A tryptophan near the end of the target, a TetR/AcrR family transcriptional regulator from Micrococcales, was the one aromatic residue in a site of small side chains, aliphatic groups and scattered acids. The binder was a 94-residue helical minibinder. Every structure and verdict here came from computation, with no affinity ever measured.

Target sequence: MDQAILRATVDLLSEVGYVQVTVAEVARRAGVSKPAIYRRWSQKSQLVVEAMVTQMRPGKDNDSGSAAGDLLALTEQLISVLTLTPLRRVLPGLVAEMAADPVLAASYRDLIIKPNQRHWRAAVERGIARGELSAETDVDFVLNTLAGPLYFCLLITGAPIDDGYALAAVDLIWARYGAAPG

Starting binder: MSDDDDDDDDDDSRRRRRRLRAGILESIIRRLKRLYERFKRSGDTDGADLLRRLYRYAKKLLARFRDGSDGDDDEELFKKLAKIVRAIEREFNR

Folding the sequences together gives this model.
Amino acid sequence: MDQAILRATVDLLSEVGYVQVTVAEVARRAGVSKPAIYRRWSQKSQLVVEAMVTQMRPGKDNDSGSAAGDLLALTEQLISVLTLTPLRRVLPGLVAEMAADPVLAASYRDLIIKPNQRHWRAAVERGIARGELSAETDVDFVLNTLAGPLYFCLLITGAPIDDGYALAAVDLIWARYGAAPG
Amino acid sequence: MSDDDDDDDDDDSRRRRRRLRAGILESIIRRLKRLYERFKRSGDTDGADLLRRLYRYAKKLLARFRDGSDGDDDEELFKKLAKIVRAIEREFNR
């Protein structure tokens, strides 16, 4: 039951965007009653965030032995998620609603942003521990530099993300924080 | 402005960049192994053969970056390899 409801929510989000999603239409598509949905999710916003969690699941630990390689792969994965999944169509409207709905904004940060950032943080911390990155590496700055311009393209400019972005960003990080040789 | 520090900075930059490329190539090689096993299990022999060739190519490129024999052409080939692997992963995960 829950999986059918969440799948219907993702599909509807992709078709009509956050504002036009109604619990009534989700219920119809999932073959359930509106009360069945409200028993599990008291608000549309909670239903939507949990549906988005199914699309943004954290990956497995992918320690390749190279922090640069791991961060490159994570950034490429984020580009794929932002350009090739329903999130591309959903996220701009959802972000606009977060500005007016602090409960939605907090849920999105706690259930989607923070869990996904743990893998990126772990990769940077491994790089520091292994001497690939300097001990003075600003972890938050690294994460924001890798991911921030992608959201800027998606949410503000509409510009396509350049094929070489992930590698160029990793190169910038290593130019600033790469450990001295030998 | 000091004349005598320029050579040391260039050497350090080249060594740092080589280590970076080698580390990324090691990651790419692991990703190619995983893709190869997935294509092999699915019975896509043409795809598996392509991935085997990319794997050998990545290993040769890694060796050049590790021993410092890399040139400008190797940098461009590295960029192409990374792009190809990303494209294959994107198609497989669609």

Binder helix 1 ran past that tryptophan, W174, and over the target's A68 and G69, forming salt bridges to target D171 and E76. Helix 3 met the target's L167, D163, E76 and L84. Each mutant was compared with its parent, the best design up to that point.

The I24A mutant was predicted to bind far less strongly than the parent. Binder I24 had rested against target A68, and with alanine no reliable binding mode emerged. A small target side chain leaves space for its partner to fill, and a methyl group was probably too short.

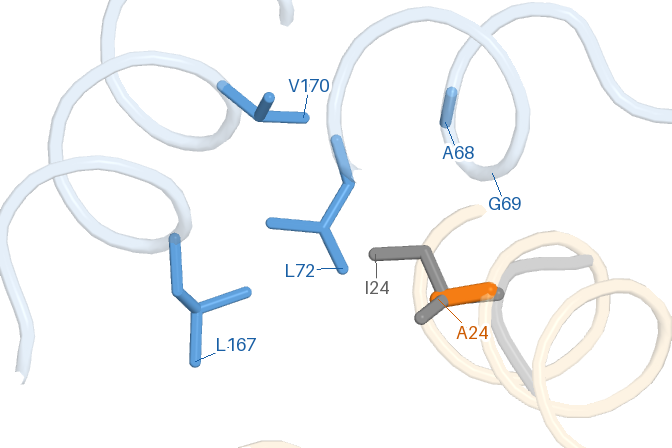
I24A overlaid on the parent's pose near target A68, G69 and L72, with the old side chain gray, the new one orange and target residues blue. Each close-up shows one of several predicted models, with close polar atoms joined by dashes; the text counts only contacts that most of the models share.

With R17L/R30T, predicted affinity improved. Binder position 17 had no lasting contact as either residue. R30 had lain against target S64 and hydrogen-bonded to its backbone, whereas threonine only grazed it. The contacts did not explain the gain, and neither change was tested alone. This mutant became the parent.

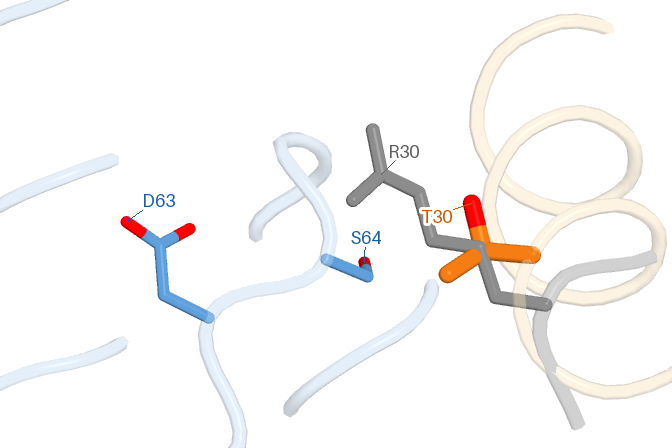
R30T beside target D63 and S64.

Carrying I24R, the binder was expected to be much weaker. In this parent, I24 touched target A68 and L72; with arginine, the complex could not be modelled convincingly. A long, charged side chain presumably suited this nonpolar spot poorly.

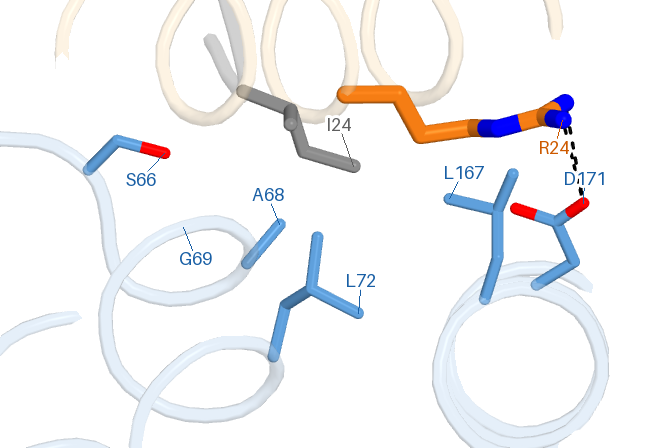
I24R among target S66, A68, G69, L72, L167 and D171.

The R15F/K83F mutant bound about as strongly as the parent in the prediction. Phenylalanine at binder position 15 leaned on target P181 as arginine had. At 83, it gave up the salt bridge to target D163 and scarcely reached that residue, suggesting that the bridge was dispensable. Neither change was kept.

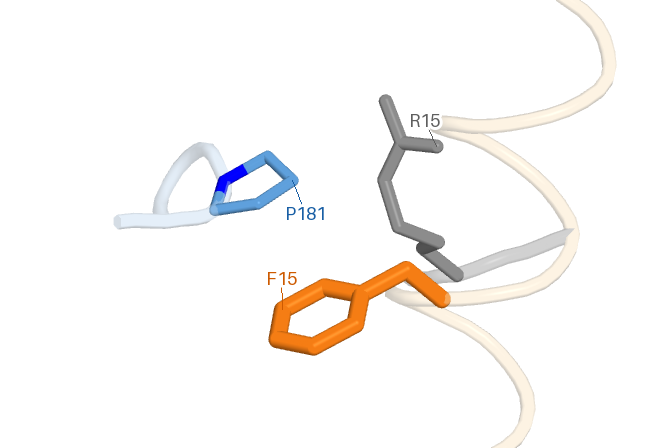
R15F next to target P181.

For A82V, computed affinity rose above the parent's. Binder A82 had made no consistent contact, while valine just reached target L72 and E76. Elsewhere, binder R90 gained a hydrogen bond to target S80, I24 lost its contact with target L72, and K83 lost its bridge to target D163. The extra nonpolar bulk may have helped seat helix 3, though the new contacts were light. V82 was carried forward.

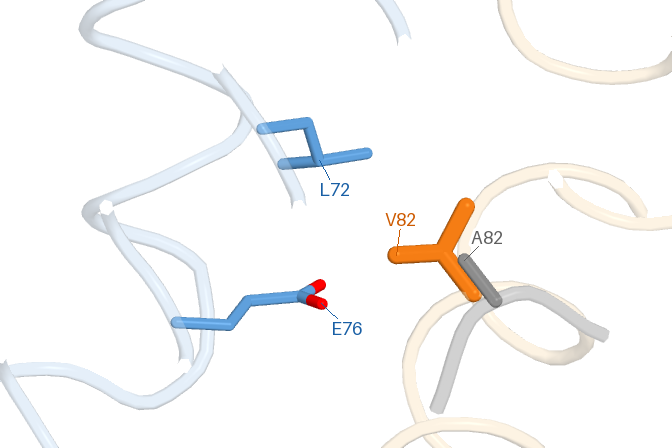
A82V facing target L72 and E76.

R15Y/F78W gave what was predicted to be a far weaker binder. The new rings kept the old partners, target P181 and L167 respectively. Binder R16, L20 and I24 picked up contacts, but the R21 salt bridge to target D171 and the R90 hydrogen bond to target S80 disappeared. Since position 15 had accepted a ring before, the bulkier W78 was the likelier cause, although it was not isolated.

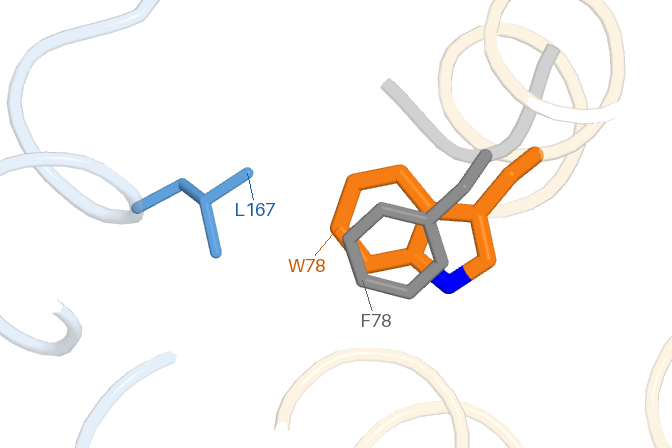
F78W against target L167.

The S27D mutant was modelled as binding much less strongly than the parent. Binder S27 had sat against target G69. Aspartate kept that contact and reached target S64, but brought its negative charge close to target D70, and the R90 bond to target S80 was again lost. Repulsion between the carboxylates was a plausible reason.

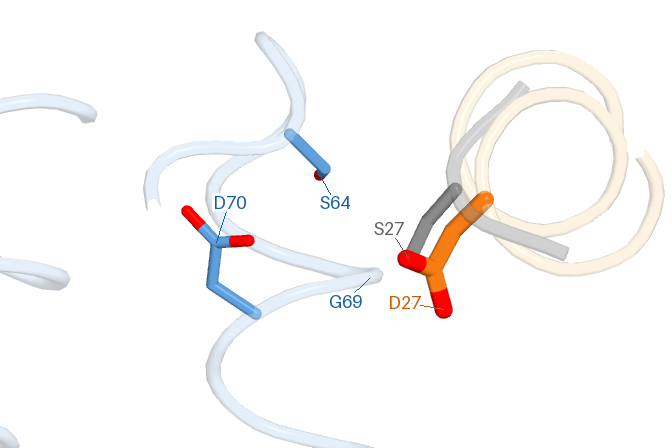
S27D near target S64, G69 and D70.

With R16L/R21Y/R31L, predicted affinity fell sharply. Binder L16 lay on target W174 and G178, where arginine had met G178 and P181. Y21 only brushed target D171 and L31 made no lasting contact, so helix 1 lost its salt bridges to target D171 and E76. That probably mattered, and the return of binder K83's bridge to target D163 did not compensate, but the three changes could not be separated.

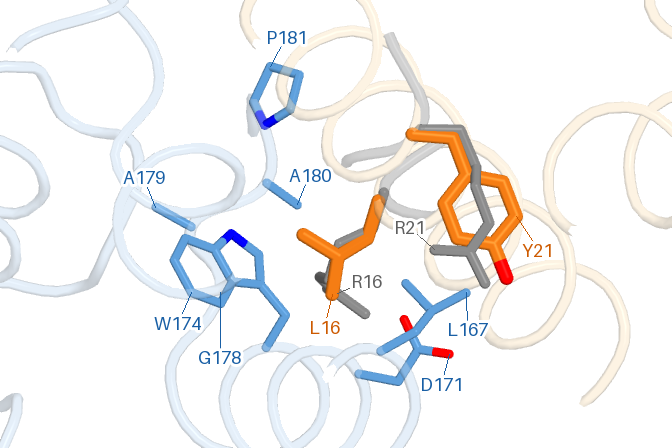
R16L and R21Y near target D171, W174, G178 and P181.

Carrying D10E, the binder was predicted to be much the same as the parent. Neither acid engaged the target steadily, so an extra methylene had little to alter. The parent stayed.

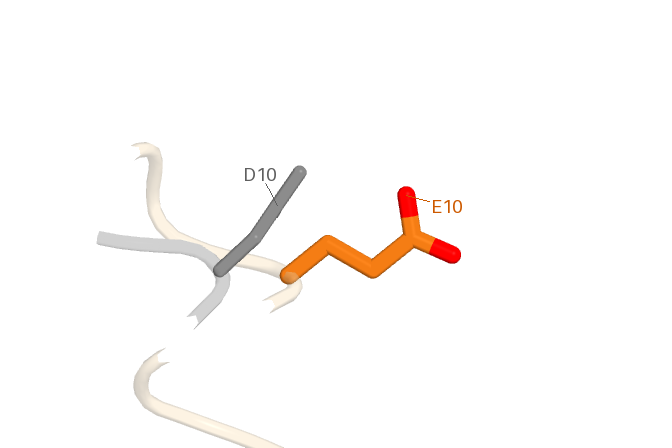
D10E, with no target residue close enough to draw.

The R21K/G23W mutant was predicted to bind far more weakly. Binder K21 lay against target L167 and no longer bridged to D171. W23 kept glycine's backbone hydrogen bond to target S66 and added contact with W174, but the whole binder shifted. Its R16 took over target D171, and its R31 lost target E76. An indole in place of glycine may have forced the move, though the lysine could also have contributed.

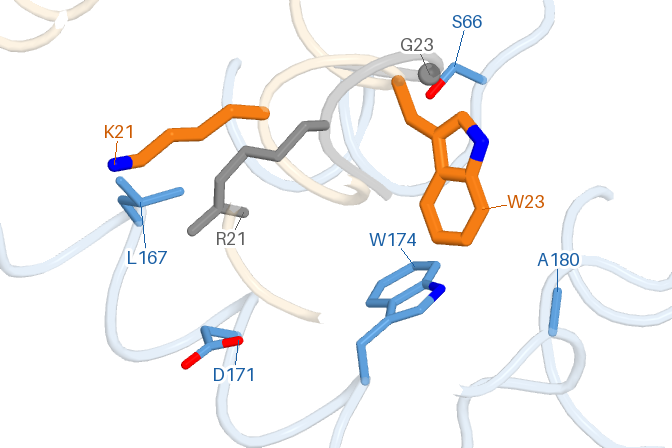
G23W and R21K near target S66, L167, D171 and W174.

For R34I/R90D, computed affinity stayed near the parent's. Binder position 34 skimmed target N62 either way. Despite the charge reversal, D90 still hydrogen-bonded to target S80 and rested on L84, so this position did not seem to need a positive charge. Binder I24 and V82 gained contact with target L72, and R31 with target A73, but the mutant was not adopted.

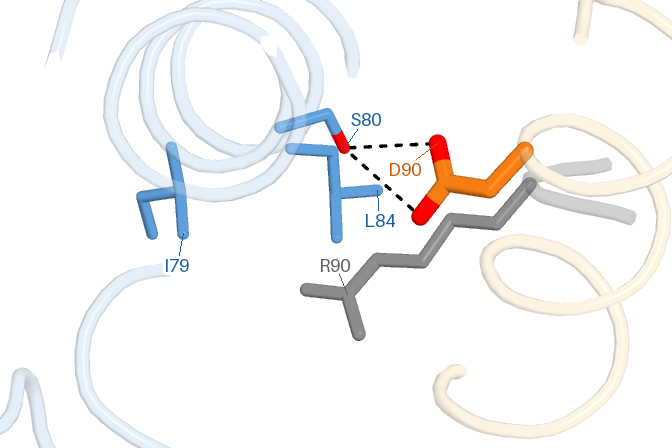
R90D beside target I79, S80 and L84.

L20Y/R86Y made a weaker binder in the prediction. Binder Y20 kept leucine's contacts with target D171 and W174, reached A68 and V170, and hydrogen-bonded to D171. Y86 spread over target L72, A73 and E76, giving up arginine's hydrogen bond to the D163 backbone. Meanwhile, binder R90 left target S80 and replaced R31 as the salt-bridge partner of target E76. That rearrangement may have outweighed the added contacts, and either tyrosine could have caused it.

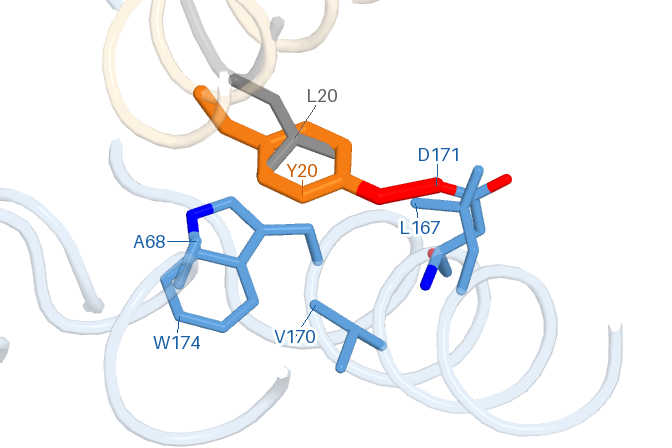
L20Y among target A68, V170, D171 and W174.

The Y55G/R86W/R90K mutant was predicted to bind more strongly than the parent. Binder position 55, in helix 2, stayed clear of the target. W86 lost arginine's bond to the target D163 backbone but lay against E76 and I79 and hydrogen-bonded to S80. K90 kept target L84 while letting go of S80. An indole offers both a broad nonpolar face and a hydrogen-bond donor, which seemed to suit this patch, but no mutant isolated it. All three changes entered the parent.

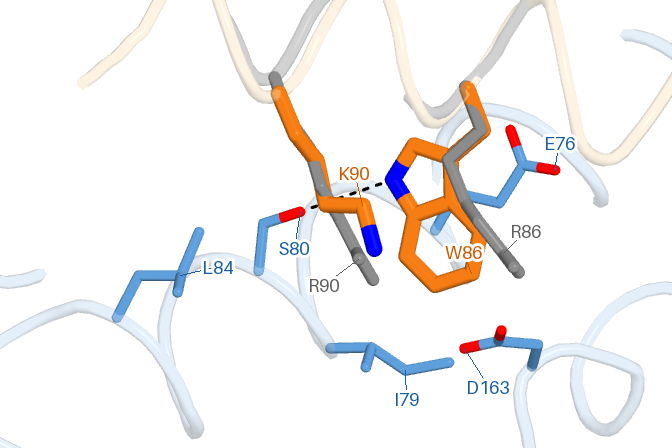
R86W and R90K near target E76, I79, S80, L84 and D163.

With T30K/L51A/N93D, predicted affinity was essentially retained. Binder K30 recovered the contact and backbone hydrogen bond that the original arginine had made with target S64, while positions 51 and 93 had no stable contact. Reaching this target loop again seemed to add little, and the changes were dropped.

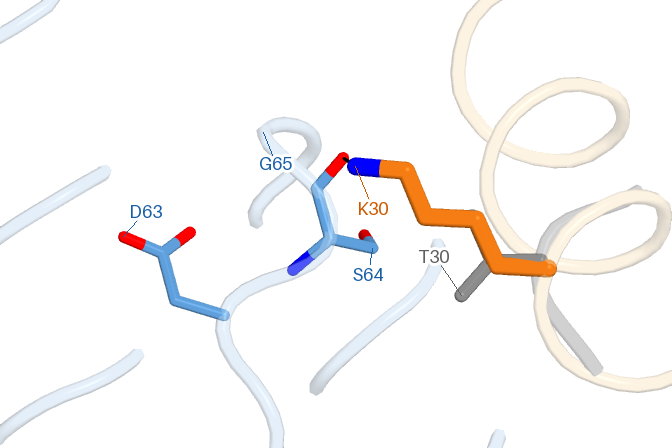
T30K beside target D63, S64 and G65.

Carrying I24D/R31M, the binder was expected to be far weaker. The parent's I24 covered target A68 and its R31 paired with target E76; the mutant yielded no trustworthy pose. A carboxylate in a nonpolar spot would fit the earlier losses at position 24, although removing R31 may have added to the damage.

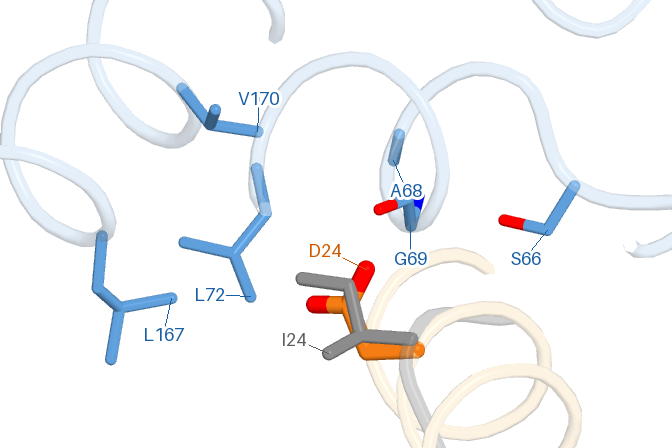
I24D overlaid on the parent's pose near target A68, G69, L72 and L167.

The R34K mutant was modelled as binding about as well as the parent. Lysine, like arginine, hardly touched target N62. Binder R31 gained contact with target A73 and R19 lost its bond to the target A180 backbone. Position 34 appeared peripheral, and arginine stayed.

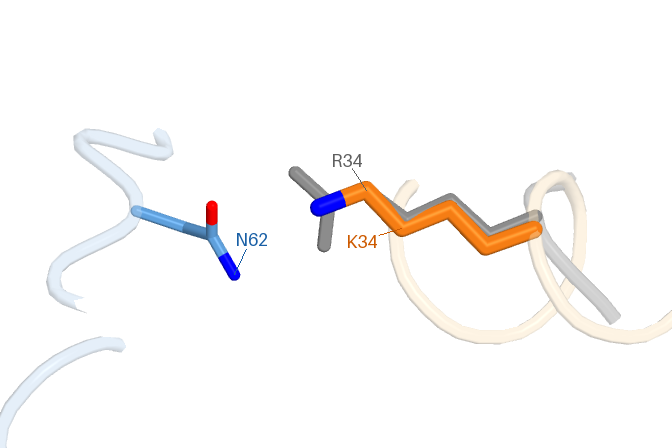
R34K near target N62.

For R19F/L51A/N93D, computed affinity was about unchanged. Binder R19 had hydrogen-bonded to the backbone of target A179 and A180, whereas F19 lay on target P181, which binder R15 no longer touched. A51 made no contact, and this time D93 formed a salt bridge with target R57. The exchanges brought no net advantage and were not kept.

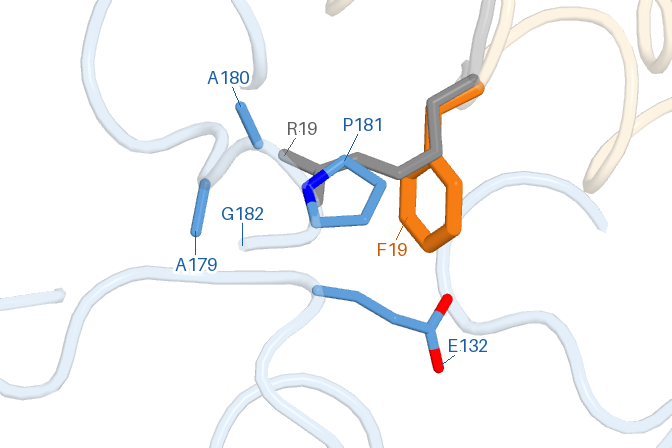
R19F near target A179, A180 and P181.

R19F/R34N gave a binder predicted to be on a par with the parent. Binder F19 traded the backbone hydrogen bonds for contact with target A180 and P181, R15 again lost P181, and N34 lost the faint touch on target N62. The target's tail apparently accepted either polar or nonpolar partners. The parent remained.

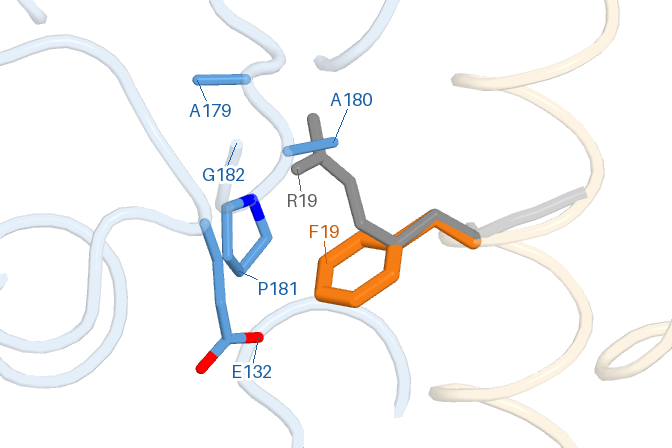
R19F against target A180 and P181.

The best design overall therefore carried R17L/R30T/Y55G/A82V/R86W/R90K. It was predicted to bind far better than the starting design, with a confidently modelled interface.

Final binder: MSDDDDDDDDDDSRRRLRRLRAGILESIITRLKRLYERFKRSGDTDGADLLRRLGRYAKKLLARFRDGSDGDDDEELFKKLVKIVWAIEKEFNR

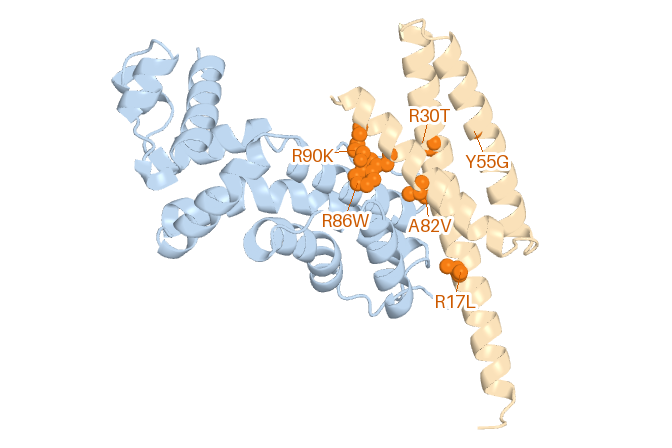
The final complex, with the target pale blue, the binder pale orange and side chains that differ from the start as orange spheres.

For this target, the predictions favored a close fit along binder helix 1. The clearest requirement was nonpolar bulk at position 24, where isoleucine covered target A68 and smaller or charged residues fared badly. Position 27 did best small and uncharged, with an acid disfavored beside target D70. The best design also kept L20 on target W174, G23 by target S66, and R21 and R31 paired with target D171 and E76, though those four were only tested alongside other changes.

On helix 3, the predictions favored valine at 82 near target L72 and, less certainly, phenylalanine at 78 on target L167 and tryptophan at 86 across target E76, I79 and S80. Binder positions 19, 30, 34, 83 and 90 allowed more variety. The changes to avoid were those that shrank or charged position 24, put an acid at 27, enlarged 20, 23 or 78 at the expense of neighboring interactions, or gave up the arginine salt bridges of helix 1.